# A nanobody interface with ammonia monooxygenase

The target, ammonia monooxygenase: MPKVNFCNNNKSLLFDCPGCKYPHKVNVEAFEDQPVWQYNGNADSPTISPSIRVKWDEGDDHRQCCCHSFVTDGKIQFLNDCTHALAGQTVELPDWSCL

The starting nanobody, numbered sequentially along its chain: EVQLVESGGGVVQPGGSLRLSCAASGFTLSDYAMYWYRQAAGIERELIARIIGDAAINYVDSVKGRFTISRDNSENTMYLQMNSLRAEDTGLYYCAKAPYYEGFFGKPDIWGQGTLVTVSS

A model of the two together, with the target as the first chain:
């Protein structure tokens, strides 16, 4: 079962993050002058490099949040600077088609 | 002003069909993760369907094969075609927009007012 899905005319990948509980998008070809990641072409066992870091503010108090990870062979390794409960853990990426 | 307005709810018999609309203003629908939720009386709001960008559509198991999410970019409107309706589909249906952070779609933060769907014989 695929763990990633293409969007933006196959220039971007989407995956569901088990730490954030919401989708990430990374560019795998040039798109809108944004960073580009390498992708091994295997949707069932994706490797995406280099690391992925996203930052956002959450809630009315603007709490600063971070998700920082490596995606290797269908697993996601969260670094210790993540602000969610899976910080420092490695888990399987969920199948994209499952909500 | 950013707004979502649902319409198309109504009363229908089991096995019937309805098409819900979610008209968006103040932003371009196709730039964001968009969601349909529903809420039955006394129950927490539940996610039922998601559309992201041009092709990423997902459903929860309870509606898969019966409901179809779609979008008309020229009208900036998202739709939910609901077929083979059951009594348990009764509830208030909401569309929702997630914010976008660079590389990440967040928790939905903009909601419509909801449109009521009643499935009864």
């Amino acid at each position: 079962m695929p763990k990633v899905n293409f969007c933006n005319n196959n220039k971007s990948l989407l995956f569901d993050c088990p730490g954030c509980k919401y989708p990430h998008k990374v560019n795998v070809e040039a798109f809108e002058d944004q960073p580009v990641w390498q992708y091994n072409g295997n949707a069932d066992s994706p490797t995406i490099s280099p690391s992925i870091r996203v930052k956002w503010d959450e809630g009315d108090d603007h709490r600063q949040c971070c998700c920082h990870s490596f995606v290797t062979d269908g697993k996601i390794q969260f670094l210790n600077d993540c602000t969610h409960a899976l910080a420092g853990q490695t888990v399987e990426l969920p199948d994209w088609s499952c909500l | 002003e950013v707004q979502l307005v649902e319409s198309g709810g109504g009363v229908v018999q089991p096995g019937g069909s309805l098409r819900l609309s979610c008209a968006a203003s103040g932003f371009t629908l196709s730039d964001y993760a968009m969601y349909w939720y529903r809420q039955a009386a006394g129950i927490e709001r539940e996610l039922i369907a998601r559309i992201i960008g041009d092709a990423a559509i997902n459903y929860v198991d309870s509606v898969k094969g019966r409901f179809t999410i779609s979008r008309d970019n020229s009208e900036n409107t998202m739709y939910l075609q609901m077929n083979s309706l059951r009594a348990e589909d009764t509830g208030l249906y909401y569309c929702a927009k997630a914010p976008y952070y660079e590389g990440f779609f967040g928790k939905p933060d903009i909601w419509g007012q909801g449109t009521l769907v009643t499935v009864s014989s």

All structures and binding outcomes here were computed, and none was tested by experiment.

## The CDR2 loop

The first candidate, Tyr59Leu, was predicted to bind about as well as the starting nanobody, which remained the working design. Both side chains only grazed target Ser97 and Leu99, and a new hydrogen bond from binder Arg50 to the target's Trp96 backbone brought no evident benefit.

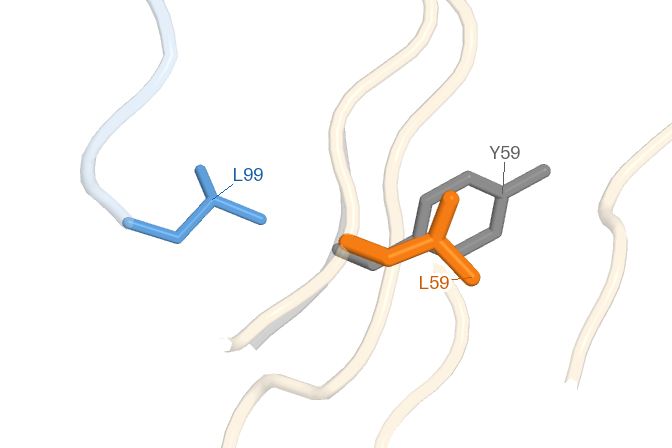
Tyr59Leu beside target Leu99, with the old side chain gray, the new one orange and the target blue. Throughout, dashed lines are the polar contacts of just the one model drawn; some don't hold up in repeat predictions, and the text doesn't count them.

Ala56Pro was predicted to strengthen binding and was kept. Alanine had rested against target Trp96; proline also reached target Asn5 and hydrogen-bonded to Trp96 through its backbone. This fuller fit apparently outweighed the packing lost between binder Tyr100 and target Lys25, and between binder Phe104 and target Cys20.

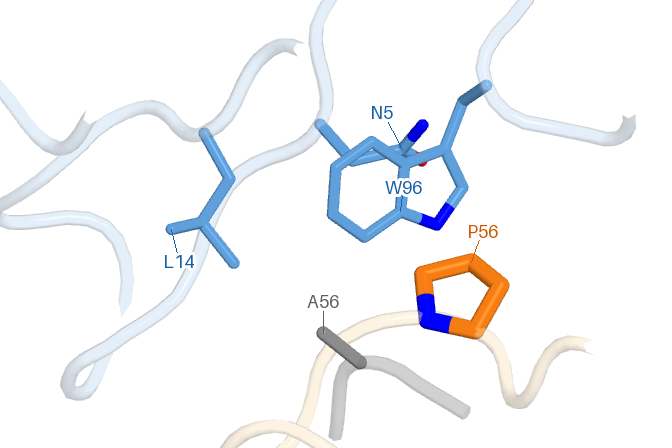
Ala56Pro with target Asn5, Leu14 and Trp96.

Gly53Glu was predicted to boost binding further and joined the working design. Where glycine had made no lasting contact, glutamate lay against target Cys7, hydrogen-bonded to the Asn8 backbone and formed a salt bridge with Lys25. Engaging this patch probably explained the gain, although binder Pro56 lost its packing against target Trp96.

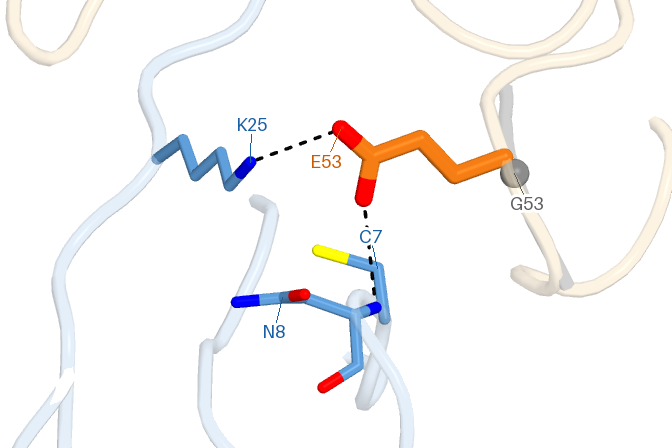
Gly53Glu with target Cys7, Asn8 and Lys25.

Ile57Pro left predicted binding essentially unchanged and was not adopted. Neither residue engaged the target consistently.

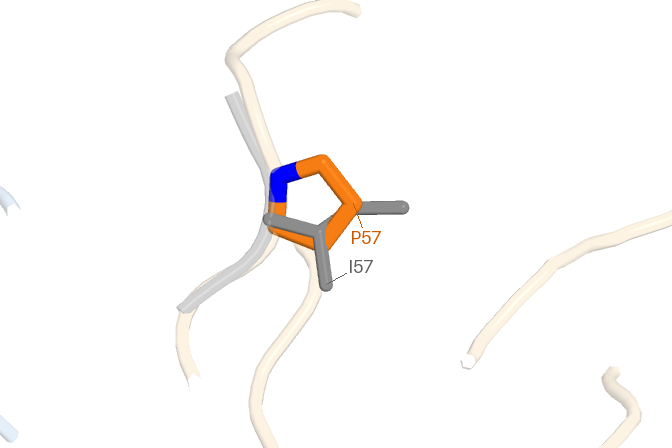
Ile57Pro, with no target residue near enough to be drawn.

## CDR3 and CDR2 around target Lys25 and Trp96

In CDR3, Tyr100Val was predicted to weaken binding and was dropped. Tyrosine had only brushed target Lys25, and valine made no persistent contact. So small a difference did not readily explain the loss.

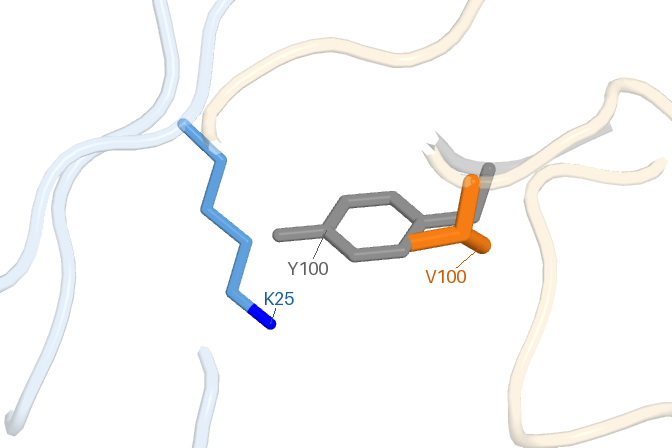
Tyr100Val beside target Lys25.

The candidate Arg50Tyr/Phe105Trp, spanning CDR2 and CDR3, was predicted to bind far worse and was discarded. Arginine had formed a salt bridge with target Asp16 while lying against Trp96 and Leu99. Tyrosine offered Asp16 a neutral hydrogen bond and touched Pro23 and Trp96. At binder position 105, tryptophan preserved the backbone hydrogen bond to target Pro23 but packed there instead of against Leu14 and Lys25.

Binder Leu47 also lost contact with target Leu99, while binder Ile52 lost its packing and Asn58 its hydrogen bond to target Trp96. The missing charge pair was a plausible cause, but neither mutation was tried alone.

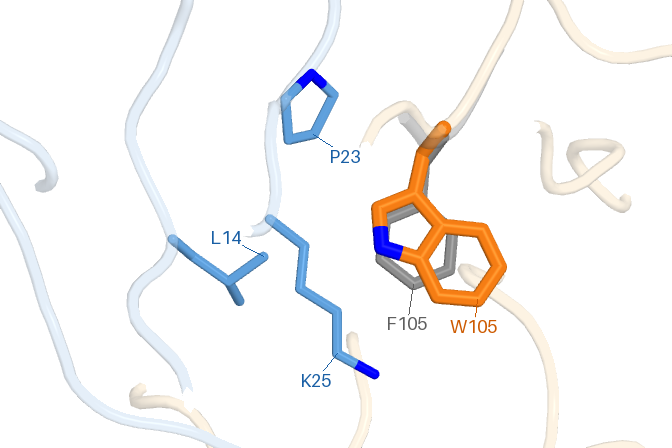
Phe105Trp with target Leu14, Pro23 and Lys25.

Asp54Ser/Pro56Gly, both in CDR2, was predicted to diminish binding sharply, so the working design stood. Aspartate had touched target Cys7 and hydrogen-bonded to the backbones of Asn8 and Asn9; serine held only Asn8. Glycine scarcely reached target Asn5 and lacked the backbone bond to Trp96. Binder Ala55 gained a backbone bond to target Asn5, but binder Glu53 lost its bond to target Asn8. Together, the smaller residues may have left the loop poorly seated.

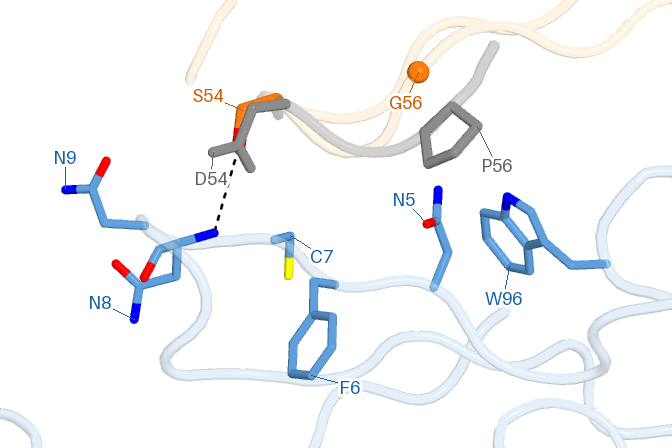
Asp54Ser/Pro56Gly with target Asn5, Cys7, Asn8, Asn9 and Trp96.

With Asn58Trp in CDR2, the nanobody was predicted to bind worse, and asparagine stayed. It had hydrogen-bonded to the backbone of target Trp96 and nestled against Trp96 and Leu99, whereas tryptophan moved both bonding and packing to Ser97. Binder Ile52 parted from target Trp96, and framework Val60 from target Leu99, suggesting that the bulky indole disturbed its neighbors.

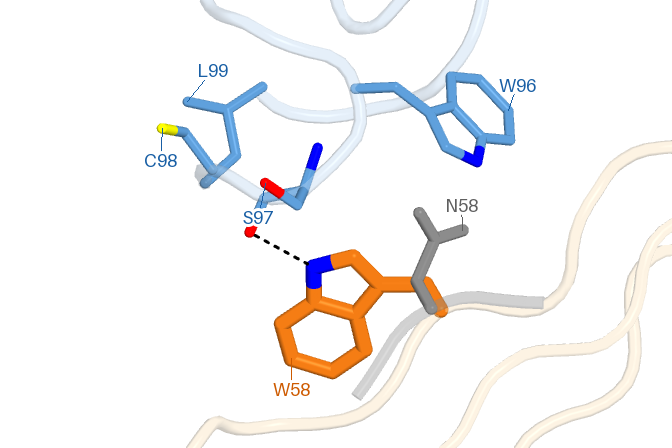
Asn58Trp with target Trp96, Ser97, Cys98 and Leu99.

## CDR3 along the target strands

Tyr100Gln/Gly103Lys was predicted to weaken binding and was set aside. Glutamine, like tyrosine, merely skimmed target Lys25. Lysine retained glycine's backbone hydrogen bond with that residue, adding packing against target Trp37 and Val54 and a bond to the Arg53 backbone. These contacts did not account for the decline, which could not be assigned to either mutation.

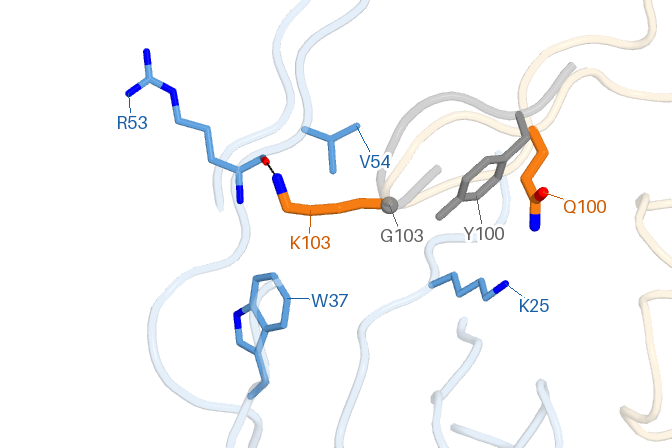
Tyr100Gln/Gly103Lys with target Lys25, Trp37, Arg53 and Val54.

Lys107Arg made no appreciable difference to predicted binding, and lysine was retained. Both residues leaned on target Tyr22, and arginine added a salt bridge to target Glu58. Surface charge pairs often barely repay the cost of shedding water, which may have been the case here.

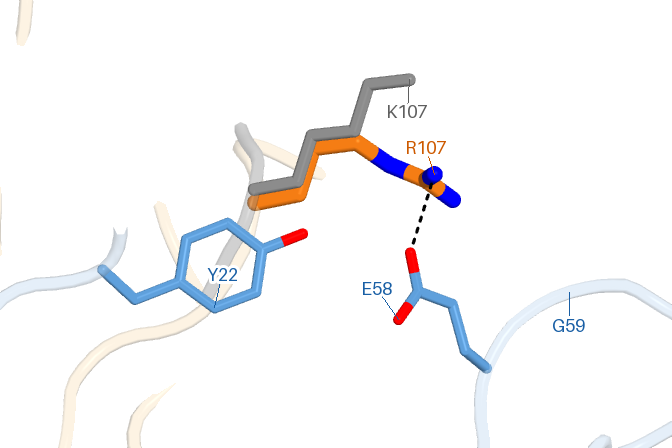
Lys107Arg with target Tyr22, Glu58 and Gly59.

## CDR2 against target Trp96 and Leu99

Asn58Tyr was predicted to diminish binding and was not kept. Tyrosine still touched target Leu99 but gave up both the hydrogen bond and the packing with Trp96. As with tryptophan at this position, binder Ile52 lost target Trp96 and binder Val60 lost target Leu99. The site seemed to suit a compact amide better than an aromatic ring.

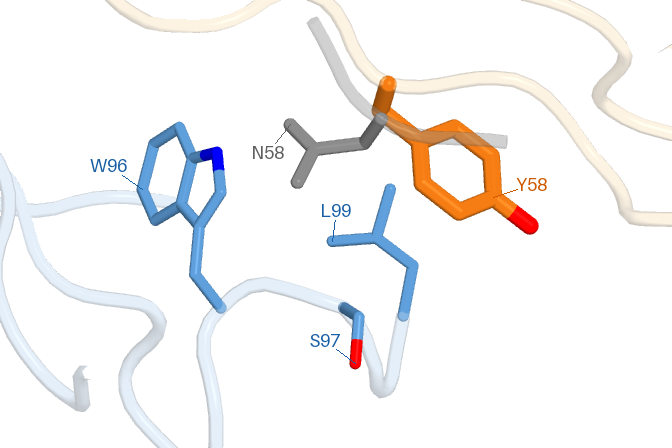
Asn58Tyr with target Trp96, Ser97 and Leu99.

Ile52Arg/Asn58Gly was predicted to bind far worse and was rejected. The complex could not be modelled reliably, so the new contacts were unknown. Isoleucine had sat among target Leu14, Pro23 and Trp96. Placing a charge in that nonpolar patch, removing the asparagine's hydrogen bond, or both could have been responsible.

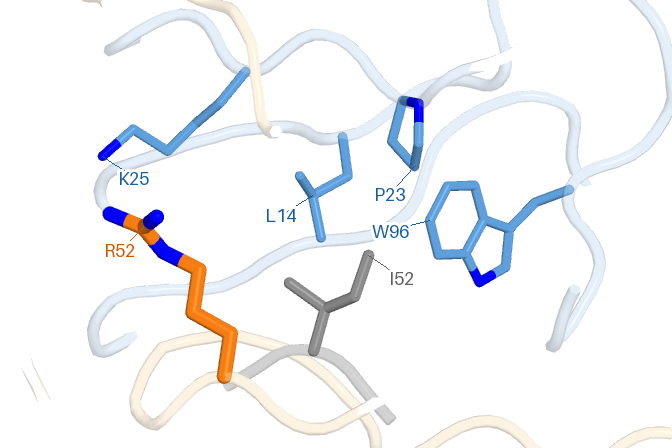
Ile52Arg with target Leu14, Pro23, Lys25 and Trp96.

## Backbone contacts and adjoining side chains in both loops

Gly103Asp in CDR3 was predicted to weaken binding, and glycine remained. The backbone bond with target Lys25 survived, and aspartate added contact with target Trp37, so the contacts offered no clear cause. Since candidates carrying either charge here had fared worse, glycine's small size or backbone freedom may have mattered.

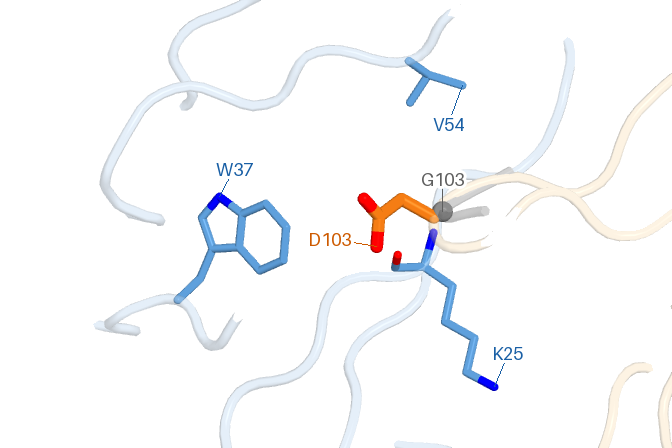
Gly103Asp with target Lys25, Trp37 and Val54.

The CDR2 candidate Pro56Leu was predicted to bind much like the working design and did not replace it. Leucine kept the backbone bond to target Trp96, added one to Asn5 and shifted its packing from Asn5 to Trp96. Binder Pro108 also met target Tyr22. Proline's ring thus seemed dispensable when another nonpolar residue larger than alanine filled the space.

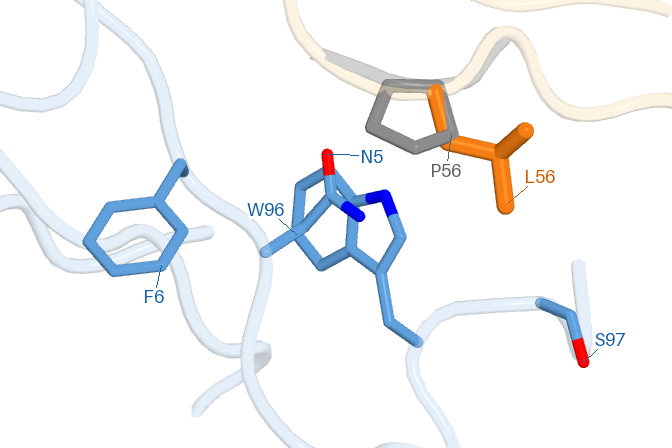
Pro56Leu with target Asn5, Phe6, Trp96 and Ser97.

After Glu53Asp, predicted binding was about the same, and glutamate stayed. The shorter acid maintained the contact with target Cys7 and the bond to the Asn8 backbone but lost the salt bridge to Lys25. The earlier gain over glycine therefore probably owed more to the shared contacts than to the charge pair.

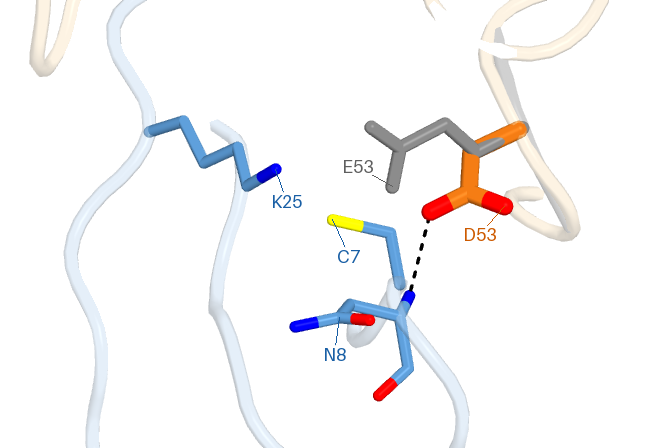
Glu53Asp with target Cys7, Asn8 and Lys25.

Phe104Ile/Phe105Tyr in CDR3 was predicted to strengthen binding and was carried forward. Isoleucine covered target Tyr22, His24, Val54 and Trp56 as phenylalanine had, though it did not reach Cys20. Tyrosine kept the contact with target Leu14 and the backbone bond to Pro23, and exchanged packing against Lys25 for Pro23. Binder Asn58 gained a further hydrogen bond to target Trp96. The pair may have seated the loops more snugly, but neither mutation could be credited alone.

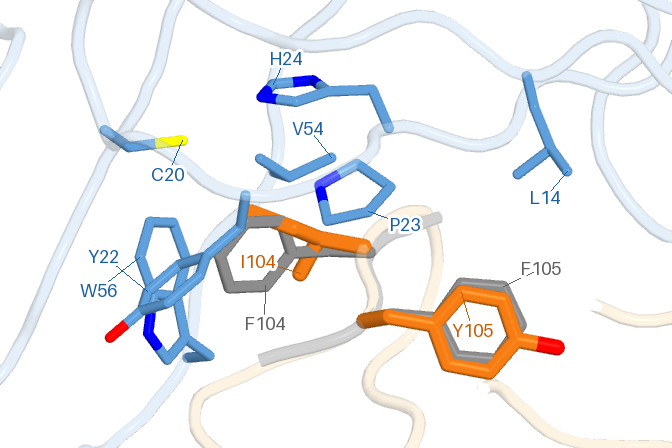
Phe104Ile/Phe105Tyr with target Leu14, Cys20, Tyr22, Pro23, His24, Val54 and Trp56.

## The whole interface

The best design overall carried Gly53Glu/Ala56Pro/Phe104Ile/Phe105Tyr. It was predicted to bind far better than the starting nanobody, with a confidently modelled interface.

Its sequence: EVQLVESGGGVVQPGGSLRLSCAASGFTLSDYAMYWYRQAAGIERELIARIIEDAPINYVDSVKGRFTISRDNSENTMYLQMNSLRAEDTGLYYCAKAPYYEGIYGKPDIWGQGTLVTVSS

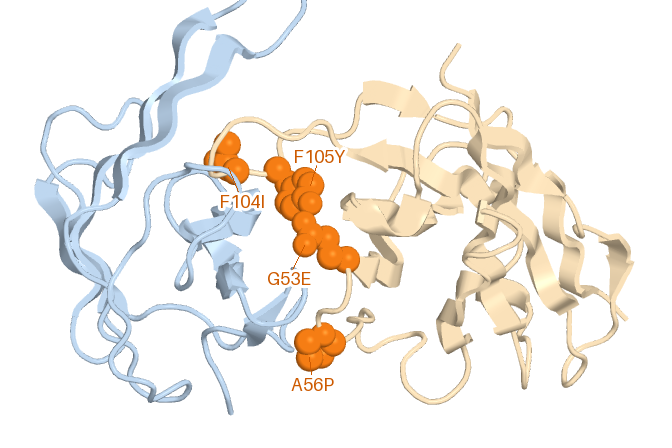
The final complex, with the target pale blue, the binder pale orange and the side chains that differ from the start as orange spheres.

In CDR2, the predictions favored arginine at position 50, paired with target Asp16, and a nonpolar residue at 52 against target Leu14, Pro23 and Trp96. They also favored acidic residues at 53 and 54 along target Cys7 to Asn9, proline or leucine at 56, and a compact asparagine at 58 bonded to target Trp96. Framework Leu47 and Val60 supported this face by covering target Leu99.

In CDR3, the predicted preference was for tyrosine at 100, glycine at 103, a hydrophobic side chain at 104 and an aromatic one at 105, with isoleucine and tyrosine the best pair tried. The backbones of binder residues 103 and 105 bonded to the target strand at Lys25 and Pro23, respectively.

The predictions argued against aromatic rings at binder position 58, valine at 100 and aspartate at 103. The largest losses came from paired mutations that included replacing Arg50, charging position 52, or shrinking 54 and 56. Salt bridges to target Lys25 and Glu58 appeared optional, and added contacts alone did not ensure stronger predicted binding.